Nanobody variants against ribosomal protein L29

The target was the 50S ribosomal protein L29 from Candidatus Peregrinibacteria.

Target sequence: MTKQTSIAELRRMQIKDLLGEIRAQEHTVSKLRLGVKLRKEKDTAKYRGEKRQLARMCTVLAEKQTEELPAQKPGSTVSVSQKSAAKHAHSPSKKS

Starting nanobody, numbered sequentially: QVQLVESGGGLVQAGASLRLSCAASGSISDADIVFPGWYRQAPGKQRELVAAITNNGNAANYADSVKGRFTISRDRAKNMVYLQMNSLKPEDTAVYYCNFITYAGDDYLSSWGQGTQVTVSS

Here is the predicted structure of the unmutated complex.
Amino acid sequence: MTKQTSIAELRRMQIKDLLGEIRAQEHTVSKLRLGVKLRKEKDTAKYRGEKRQLARMCTVLAEKQTEELPAQKPGSTVSVSQKSAAKHAHSPSKKS
Amino acid sequence: QVQLVESGGGLVQAGASLRLSCAASGSISDADIVFPGWYRQAPGKQRELVAAITNNGNAANYADSVKGRFTISRDRAKNMVYLQMNSLKPEDTAVYYCNFITYAGDDYLSSWGQGTQVTVSS
């Protein structure tokens, strides 16, 4: 509620959970943005703080997107170009 | 399945502008889209984020090398995302890929386009 998730905690999240957090945070920021524009929300620092948190979440998501490129899921959309999923900095095991 | 089609790439001189477009089609619900964006990969380099934007437009992330020159925008009604690239430099030469991330039930799909080549000559 009042606690912001740290960047280290965000980095440990699965992408699915991070996507959920981003959607919730975007809703919060949208409400604050409208409130500031209509001069009903006086705490512009709160708005800027929640925007910064959203940007932090999105930075982490982009990191995960460039690190994790699973090439083998049938039914994935056309993922034409990128095969660098094999970076493995955080891959669990090599026995597969 | 979601299909992404990029367009707007080409060969231009340094200092020129280009506008990239990404059209999403297929089984797509706007409410499930999270962080559409553009990534690029130059020869011999790893793919990197260029710009991405939240679906409601409340936050946009830019690589430091493109801040002030590139602008990402989102047309939710048409399922489009755009990248306006101004003051292009030879360092911007790369294949540019569109990415949509969507929820799919208990999971997600990360969808990438085929890429559009941008070449900037000195």
């Amino acid at each position: 509620m009042t606690k912001q998730t740290s960047i280290a905690e965000l980095r440990r999240m699965q992408i699915k959970d991070l996507l959920g957090e981003i959607r919730a945070q975007e809703h919060t920021v949208s409400k604050l943005r409208l409130g500031v524009k209509l001069r009903k929300e006086k705490d512009t620092a709160k708005y800027r703080g929640e925007k910064r948190q959203l940007a932090r979440m999105c930075t982490v998501l982009a990191e995960k997107q460039t690190e994790e490129l699973p090439a083998q899921k049938p039914g994935s959309t056309v993922s034409v170009s990128q095969k660098s999923a094999a970076k493995h900095a955080h891959s669990p095991s090599k026995k597969s | 399945q979601v299909q992404l089609v990029e367009s707007g790439g080409g060969l231009v001189q340094a200092g020129a502008s280009l506008r990239l477009s990404c059209a999403a089609s297929g089984s797509i619900s706007d409410a499930d889209i999270v962080f559409p964006g553009w990534y690029r990969q130059a020869p011999g380099k790893q793919r990197e984020l260029v710009a991405a934007i939240t679906n409601n437009g409340n936050a946009a992330n830019y690589a430091d090398s493109v801040k002030g020159r590139f602008t990402i925008s989102r047309d939710r009604a048409k399922n489009m995302v755009y990248l306006q690239m101004n003051s292009l430099k030879p360092e911007d030469t790369a294949v540019y890929y569109c990415n949509f991330i969507t929820y799919a039930g208990d999971d997600y799909l990360s969808s990438w386009g085929q890429g559009t080549q941008v070449t900037v000559s000195s």

All structures and effects described here were predicted by computer, and no binding was measured.

Tyr108Asp replaced a CDR3 ring that lay against Ile15, Lys16 and Leu19 of the target. Predicted affinity fell sharply, and the starting design remained the template. The variant could not be placed reliably, probably because a short, charged side chain covers this largely nonpolar patch poorly.

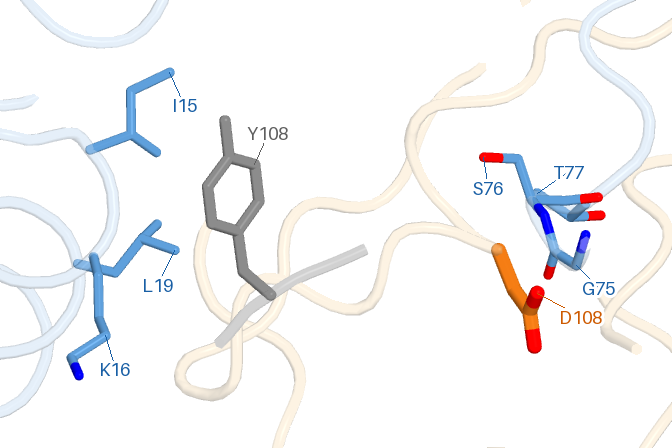
Tyr108Asp near target Ile15, Lys16 and Leu19, with the old side chain gray, the new one orange and target residues blue. Each close-up shows one of several predicted models, with close polar atoms joined by dashes; the text goes by what most predictions agree on, which may be fewer bonds.

Val34Ala/Phe35His/Tyr108Gln changed that tyrosine along with two CDR1 residues: Val34 touched target Leu19, Ile22 and Arg23, and Phe35 touched target Cys58 and Leu61. The combination was predicted to be very damaging. No dependable binding mode emerged, perhaps because all three mutations reduced hydrophobic surface.

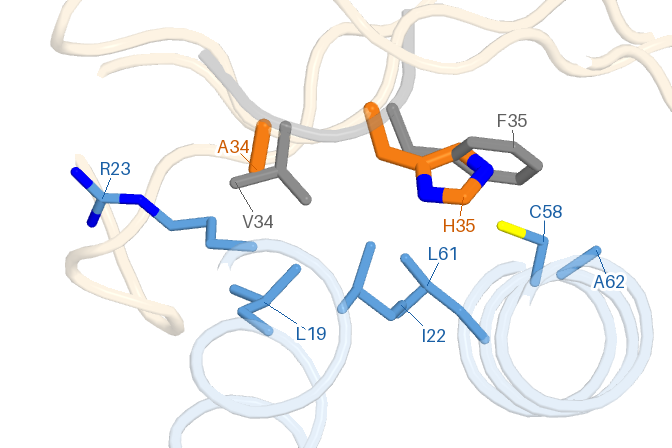
Val34Ala and Phe35His among target Leu19, Ile22, Arg23, Cys58 and Leu61.

Asp107Tyr altered a CDR3 residue that only grazed target Lys16. It was predicted to strengthen binding and entered the template. The tyrosine made just as little contact, but the nanobody shifted. Tyr103 gained packing on target Lys16 and a backbone hydrogen bond to target Arg23, and Asn58 gained a bond to target Glu26, while Asp106 and Trp112 lost contacts. The benefit may therefore have been indirect.

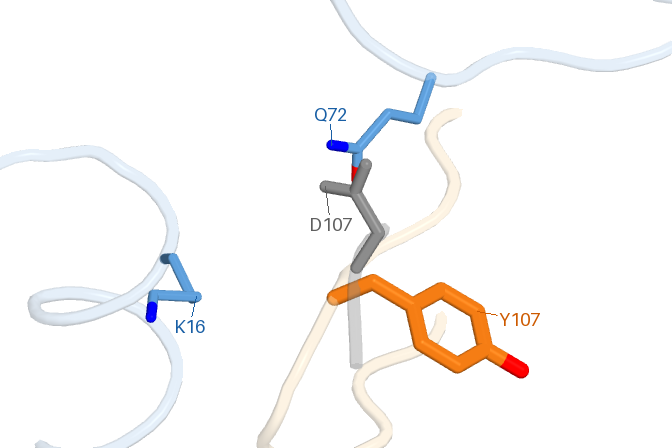
Asp107Tyr with target Lys16 and Gln72.

In Asn58Thr/Asn61Asp/Tyr103Trp, the original Asn58 had hydrogen-bonded to target Glu26, Ser30 and Arg33, and Asn61 to target Thr59 and the Ala55 backbone. Tyr103 had covered target Lys16, Leu19, Gly20 and Arg23. This variant ranked far worse and had no credible pose. Aspartate cannot donate a hydrogen bond to a backbone carbonyl as asparagine can, though any of the mutations could have been responsible.

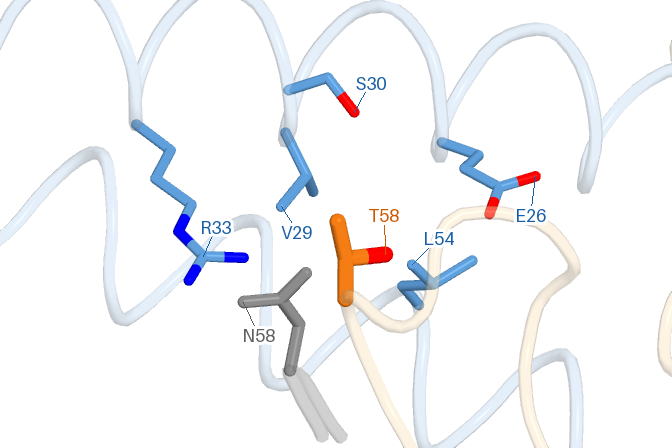
Asn58Thr beside target Glu26, Val29, Ser30 and Arg33.

Phe35His/Gly57Asn/Asp106Glu involved the ring on target Cys58 and Leu61, a CDR2 glycine whose backbone bonded to target Glu26, and an aspartate brushing target Lys16. It was far inferior by the score. His35 kept both partners and Glu106 stayed peripheral, but Asn57 lost the backbone bond. The pose moved, and Asn58 and Asn61 each lost a hydrogen bond, suggesting a disturbed CDR2 fit.

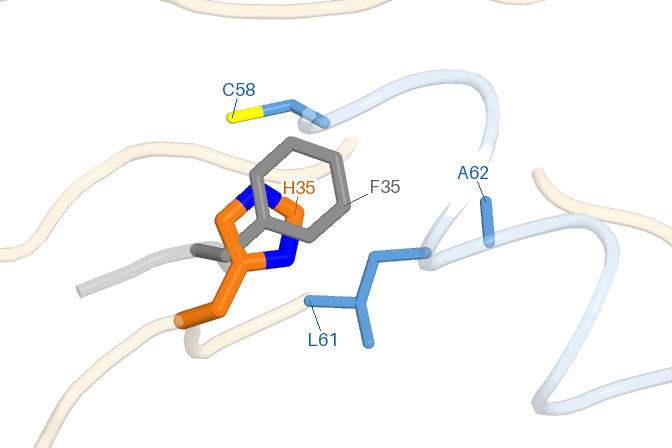
Phe35His facing target Cys58, Leu61 and Ala62.

Asn55Pro/Gly57Ser/Ile101Asp changed two residues with backbone bonds to target Glu26 and an isoleucine seated against target Leu19, Leu61 and Gln65. A large drop in affinity was predicted, with no trustworthy complex. Proline restricts the backbone and lacks an amide hydrogen, and aspartate would put a charge between leucines; either could have hurt.

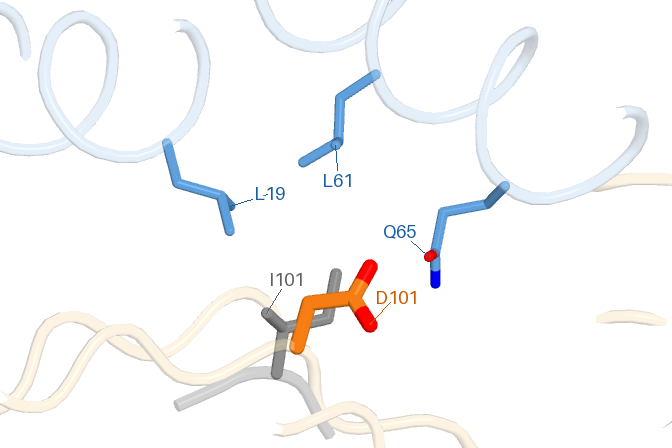
Ile101Asp with target Leu19, Leu61 and Gln65.

Asn58Leu/Ala59Ile/Tyr108Trp replaced the asparagine bonded to target Glu26, Ser30 and Arg33, an alanine touching target Leu54, and the tyrosine on target Ile15, Lys16 and Leu19. Predicted affinity rose, and this became the template. In a shifted pose, Leu58 rested on target Arg33, Ile59 reached target Lys51, Leu54 and Ala55, and Trp108 kept the tyrosine's partners. Added nonpolar packing may have outweighed the hydrogen bonds lost at positions 54, 57 and 58.

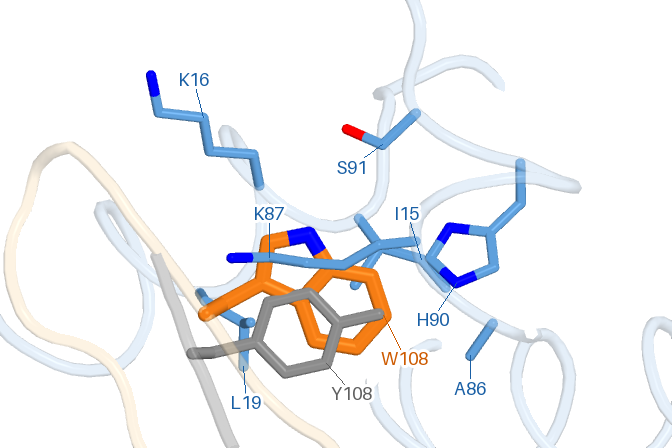
Tyr108Trp beside target Ile15, Lys16 and Leu19.

Asn55Ser/Asn56Arg/Tyr103Phe affected a backbone bond to target Glu26, a hydrogen bond to target Ser30, and the ring spanning target Lys16 to Arg23. The variant ranked worse. Ser55 kept its bond and Arg56 engaged target Glu26 instead of Ser30. Phe103 still touched target Leu19, Gly20 and Arg23, but lost the Lys16 contact and the backbone bond to Arg23, which may have cost more than CDR2 gained.

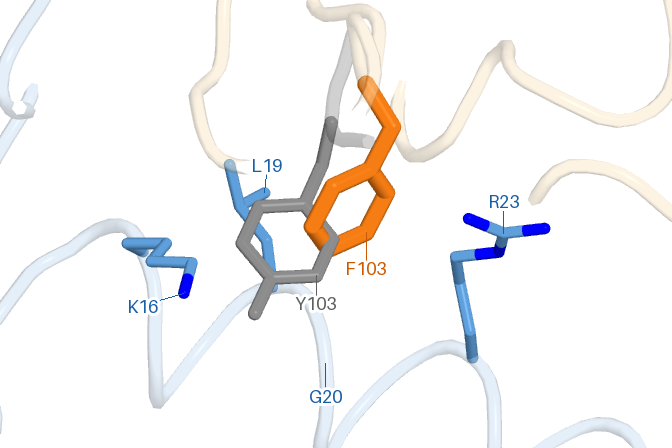
Tyr103Phe with target Lys16, Leu19, Gly20 and Arg23.

Ala31Trp/Asn56Thr/Tyr103Asp changed the same Asn56 and Tyr103, plus an alanine at the edge of target Arg23. It was predicted to weaken binding. The Trp31 backbone bonded to target Arg23, and Thr56 bonded to target Glu26 as Asn55 let go. Asp103 held on to target Leu19 and Arg23 but not Lys16 or Gly20, so reduced coverage was one plausible cause.

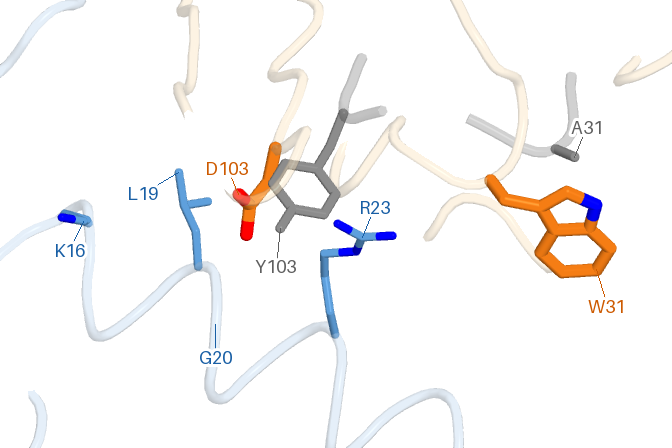
Tyr103Asp and Ala31Trp near target Lys16, Leu19, Gly20 and Arg23.

Ile59Thr/Ile101Leu/Tyr103Gly again removed the tyrosine, together with the isoleucine on target Lys51, Leu54 and Ala55 and the one on target Leu19, Leu61 and Gln65. Predicted affinity fell steeply. The pose shifted, and although Leu101 kept its partners, Thr59 no longer reached target Lys51 and Gly103 retained only the backbone bond. Lost side-chain packing was the likely problem.

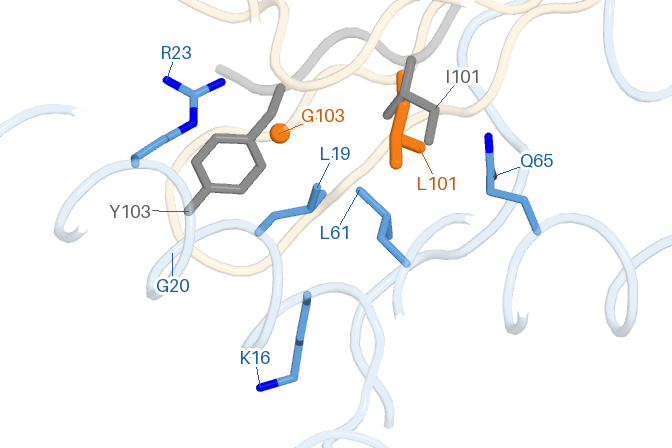
Ile101Leu and Tyr103Gly with target Lys16, Leu19, Arg23, Leu61 and Gln65.

Thr54Arg lengthened a small CDR2 residue that touched target Leu54. This single mutation was predicted to be severely damaging and left no convincing pose. Despite the acidic target Glu26 nearby, there was probably too little room for a long, charged side chain.

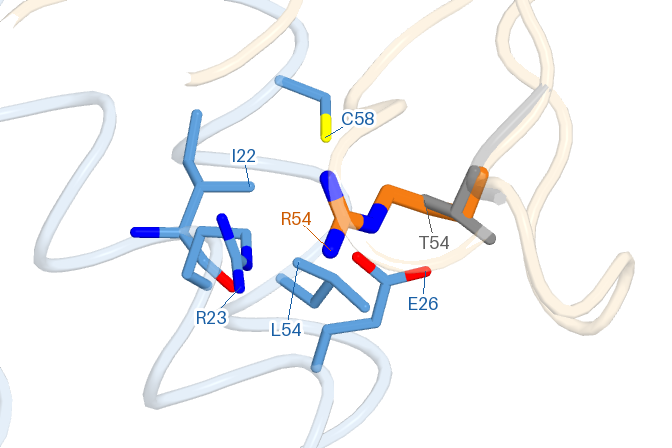
Thr54Arg among target Ile22, Arg23, Glu26, Leu54 and Cys58.

Asn99Thr/Gly105Ser/Trp108Tyr changed an asparagine bonded to target Gln65, a glycine skimming target Lys16, and the ring on target Ile15, Lys16 and Leu19. By the score it was inferior. Tyr108 kept those partners and added target Val80, and the Ser105 backbone bonded to target Lys16. However, the nanobody moved, and both Thr99 and Ser110 were left without hydrogen bonds to target Gln65, a loss that the new contacts apparently did not offset.

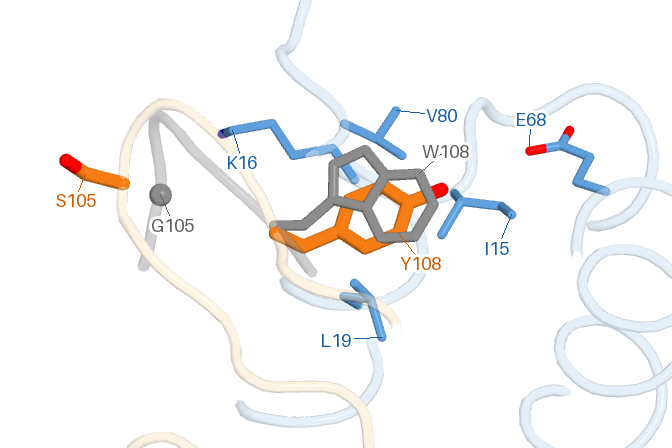
Trp108Tyr and Gly105Ser with target Ile15, Lys16, Leu19 and Val80.

Thr54Lys/Ile101Met/Trp108Ile altered the threonine on target Leu54 and two CDR3 residues that shared target Leu19. It ranked much worse, with no reliable placement. Lysine may have met the same crowding proposed for arginine, although its effect was not separated from the others.

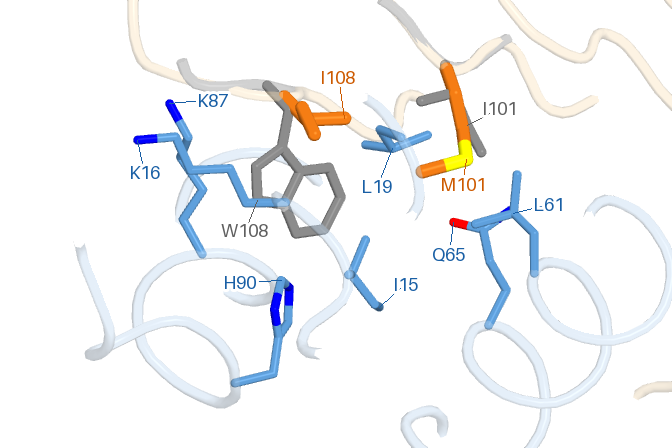
Trp108Ile and Ile101Met near target Ile15, Lys16, Leu19, Leu61 and Gln65.

Leu58Ser/Trp108Glu/Ser110Leu removed side chains that touched target Arg33, covered target Ile15, Lys16 and Leu19, and bonded to target Gln65, respectively. Binding was predicted to weaken greatly. In the altered pose, none of the new residues made substantial contact, and Asn99 and Ile101 also parted from target Gln65. Several anchors seemed to have failed together.

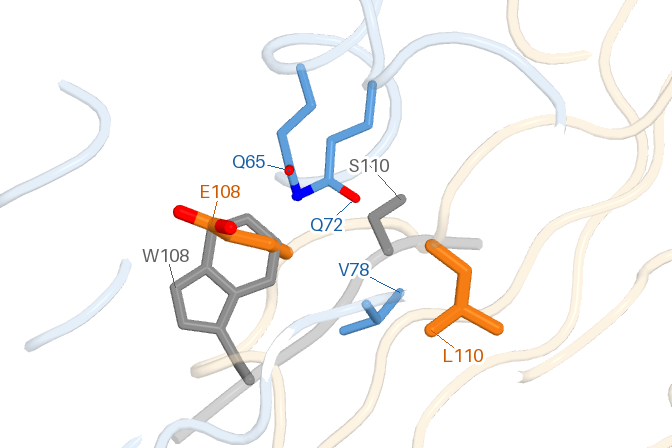
Trp108Glu and Ser110Leu with target Gln65, Gln72 and Val78.

Asn99Tyr/Tyr107Glu/Trp108Gln replaced the other hydrogen-bond partner of target Gln65, a tyrosine now resting on target Lys87, and the same tryptophan. Predicted affinity fell. The nanobody shifted, and Tyr99 and Glu107 made only glancing contact. Gln108 engaged target Lys16, Leu19 and Val80 but missed Ile15, and Val34 lost target Leu19. Thinner hydrophobic packing and the missing Gln65 bond could both have contributed.

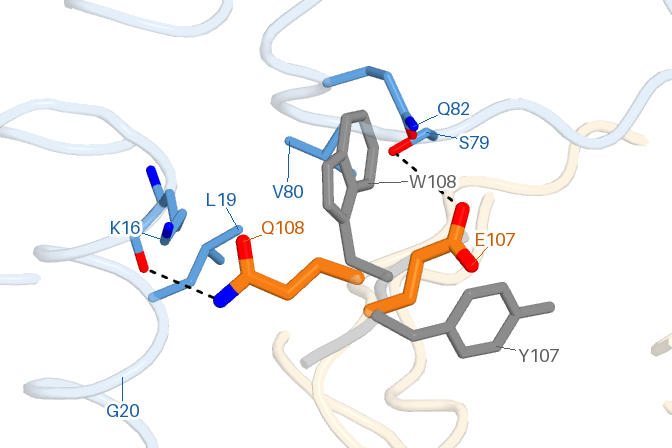
Trp108Gln and Tyr107Glu near target Lys16, Leu19, Ser79 and Val80.

Tyr103Asn changed only the ring lying along target Lys16, Leu19, Gly20 and Arg23. It was predicted to be highly damaging. Asn103 scarcely reached target Arg23, and as the pose moved, Trp108 lost target Ile15 and Trp112 lost target Leu69 and Val78. The tyrosine probably helped position the whole loop, though the aspartate variant, with its accompanying mutations, had retained more contact and suffered less.

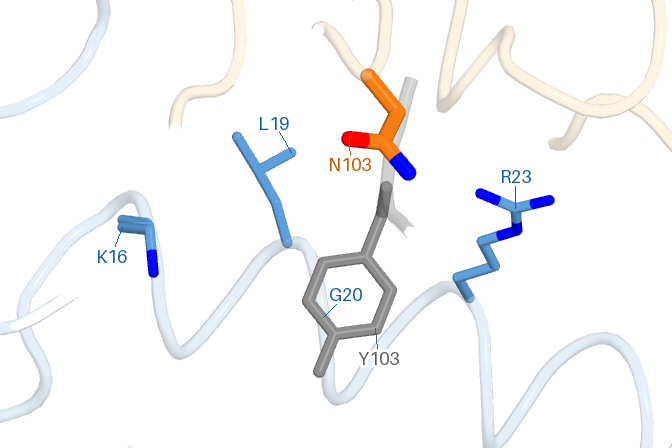
Tyr103Asn with target Lys16, Leu19, Gly20 and Arg23.

Leu58Trp/Asp106Thr/Leu109Arg changed the leucine on target Arg33, an aspartate grazing target Lys16, and a leucine with no consistent contact. The set was predicted to be advantageous and was carried into the template. Trp58 covered target Ser30 and Arg33, while Thr106 and Arg109 still made little or no contact. Phe35 gained target Ile22 and Leu54, and Ile59 traded target Ala55 for Val29. A broad ring suits an arginine neighbor and may have helped, but it was not tested alone.

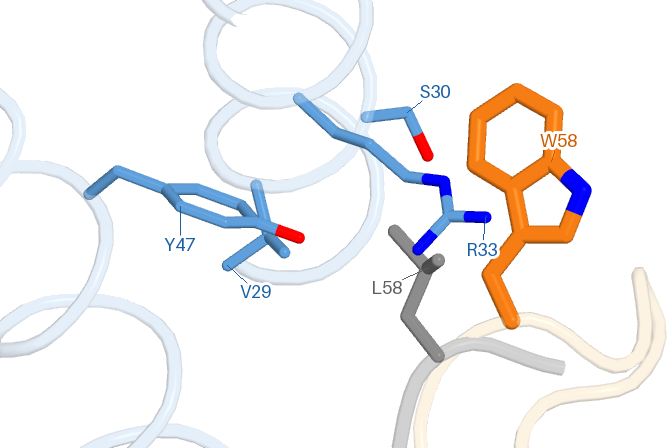
Leu58Trp beside target Val29, Ser30, Arg33 and Tyr47.

Trp108Asn shortened the residue on target Ile15, Lys16 and Leu19. The variant ranked worse. Asn108 made no lasting contact, the pose shifted, and Val34 and Thr54 lost packing on target Arg23 and Glu26, respectively. Like aspartate, asparagine was probably too small and polar for this patch.

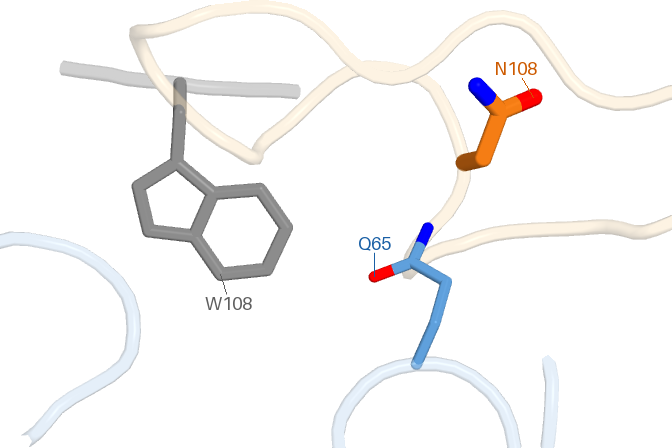
Trp108Asn with target Gln65.

Trp108Tyr restored the starting residue against that same patch. It was predicted to be tolerated, with essentially no change in rank, and the template kept tryptophan. Tyr108 touched target Ile15, Lys16 and Leu19 too, suggesting that either ring sufficed and that the earlier gain with Tyr108Trp owed more to the CDR2 mutations.

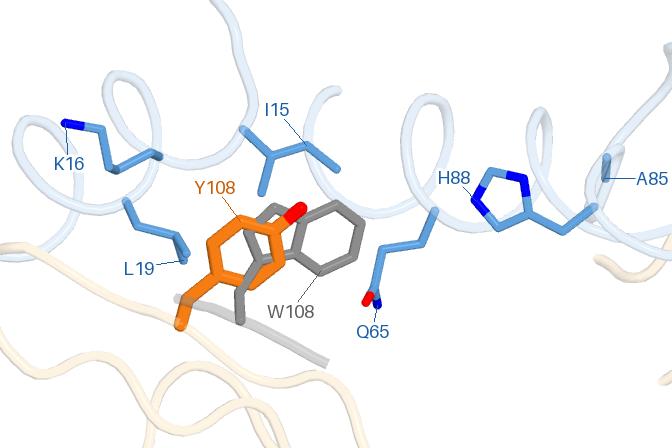
Trp108Tyr against target Ile15, Lys16 and Leu19.

The best design carried Asn58Trp/Ala59Ile/Asp106Thr/Asp107Tyr/Tyr108Trp/Leu109Arg. It ranked far better than the starting nanobody, and its interface was predicted with confidence.

Final sequence: QVQLVESGGGLVQAGASLRLSCAASGSISDADIVFPGWYRQAPGKQRELVAAITNNGWIANYADSVKGRFTISRDRAKNMVYLQMNSLKPEDTAVYYCNFITYAGTYWRSSWGQGTQVTVSS

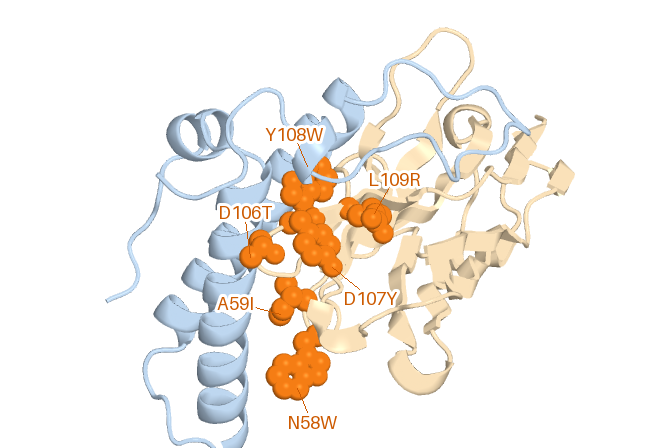
The final complex, with the target pale blue, the nanobody pale orange and side chains that differ from the start as orange spheres.

Overall, the predictions favored broad hydrophobic coverage of the target's helices. The clearest preferences were in CDR3: tyrosine at 103 along target Lys16 to Arg23, and tryptophan or tyrosine at 108 over target Ile15, Lys16 and Leu19. Tyrosine also improved on aspartate at 107, for less obvious reasons. In CDR2, the predictions favored a small residue at 54 and, on the evidence of combined mutations, bulky hydrophobic residues at 58 and 59 against target Val29, Ser30, Arg33, Lys51 and Leu54.

The best design also kept nonpolar Val34, Phe35 and Ile101, hydrogen bonds from Asn61 to target Ala55 and Thr59, and hydrogen bonds from Asn99 and Ser110 to target Gln65. These positions were only changed in combination, so their individual importance remained uncertain. The changes to avoid, according to the predictions, were small polar residues at 103 or 108, long basic residues at 54, and combinations that removed nonpolar packing or the bonds to target Gln65.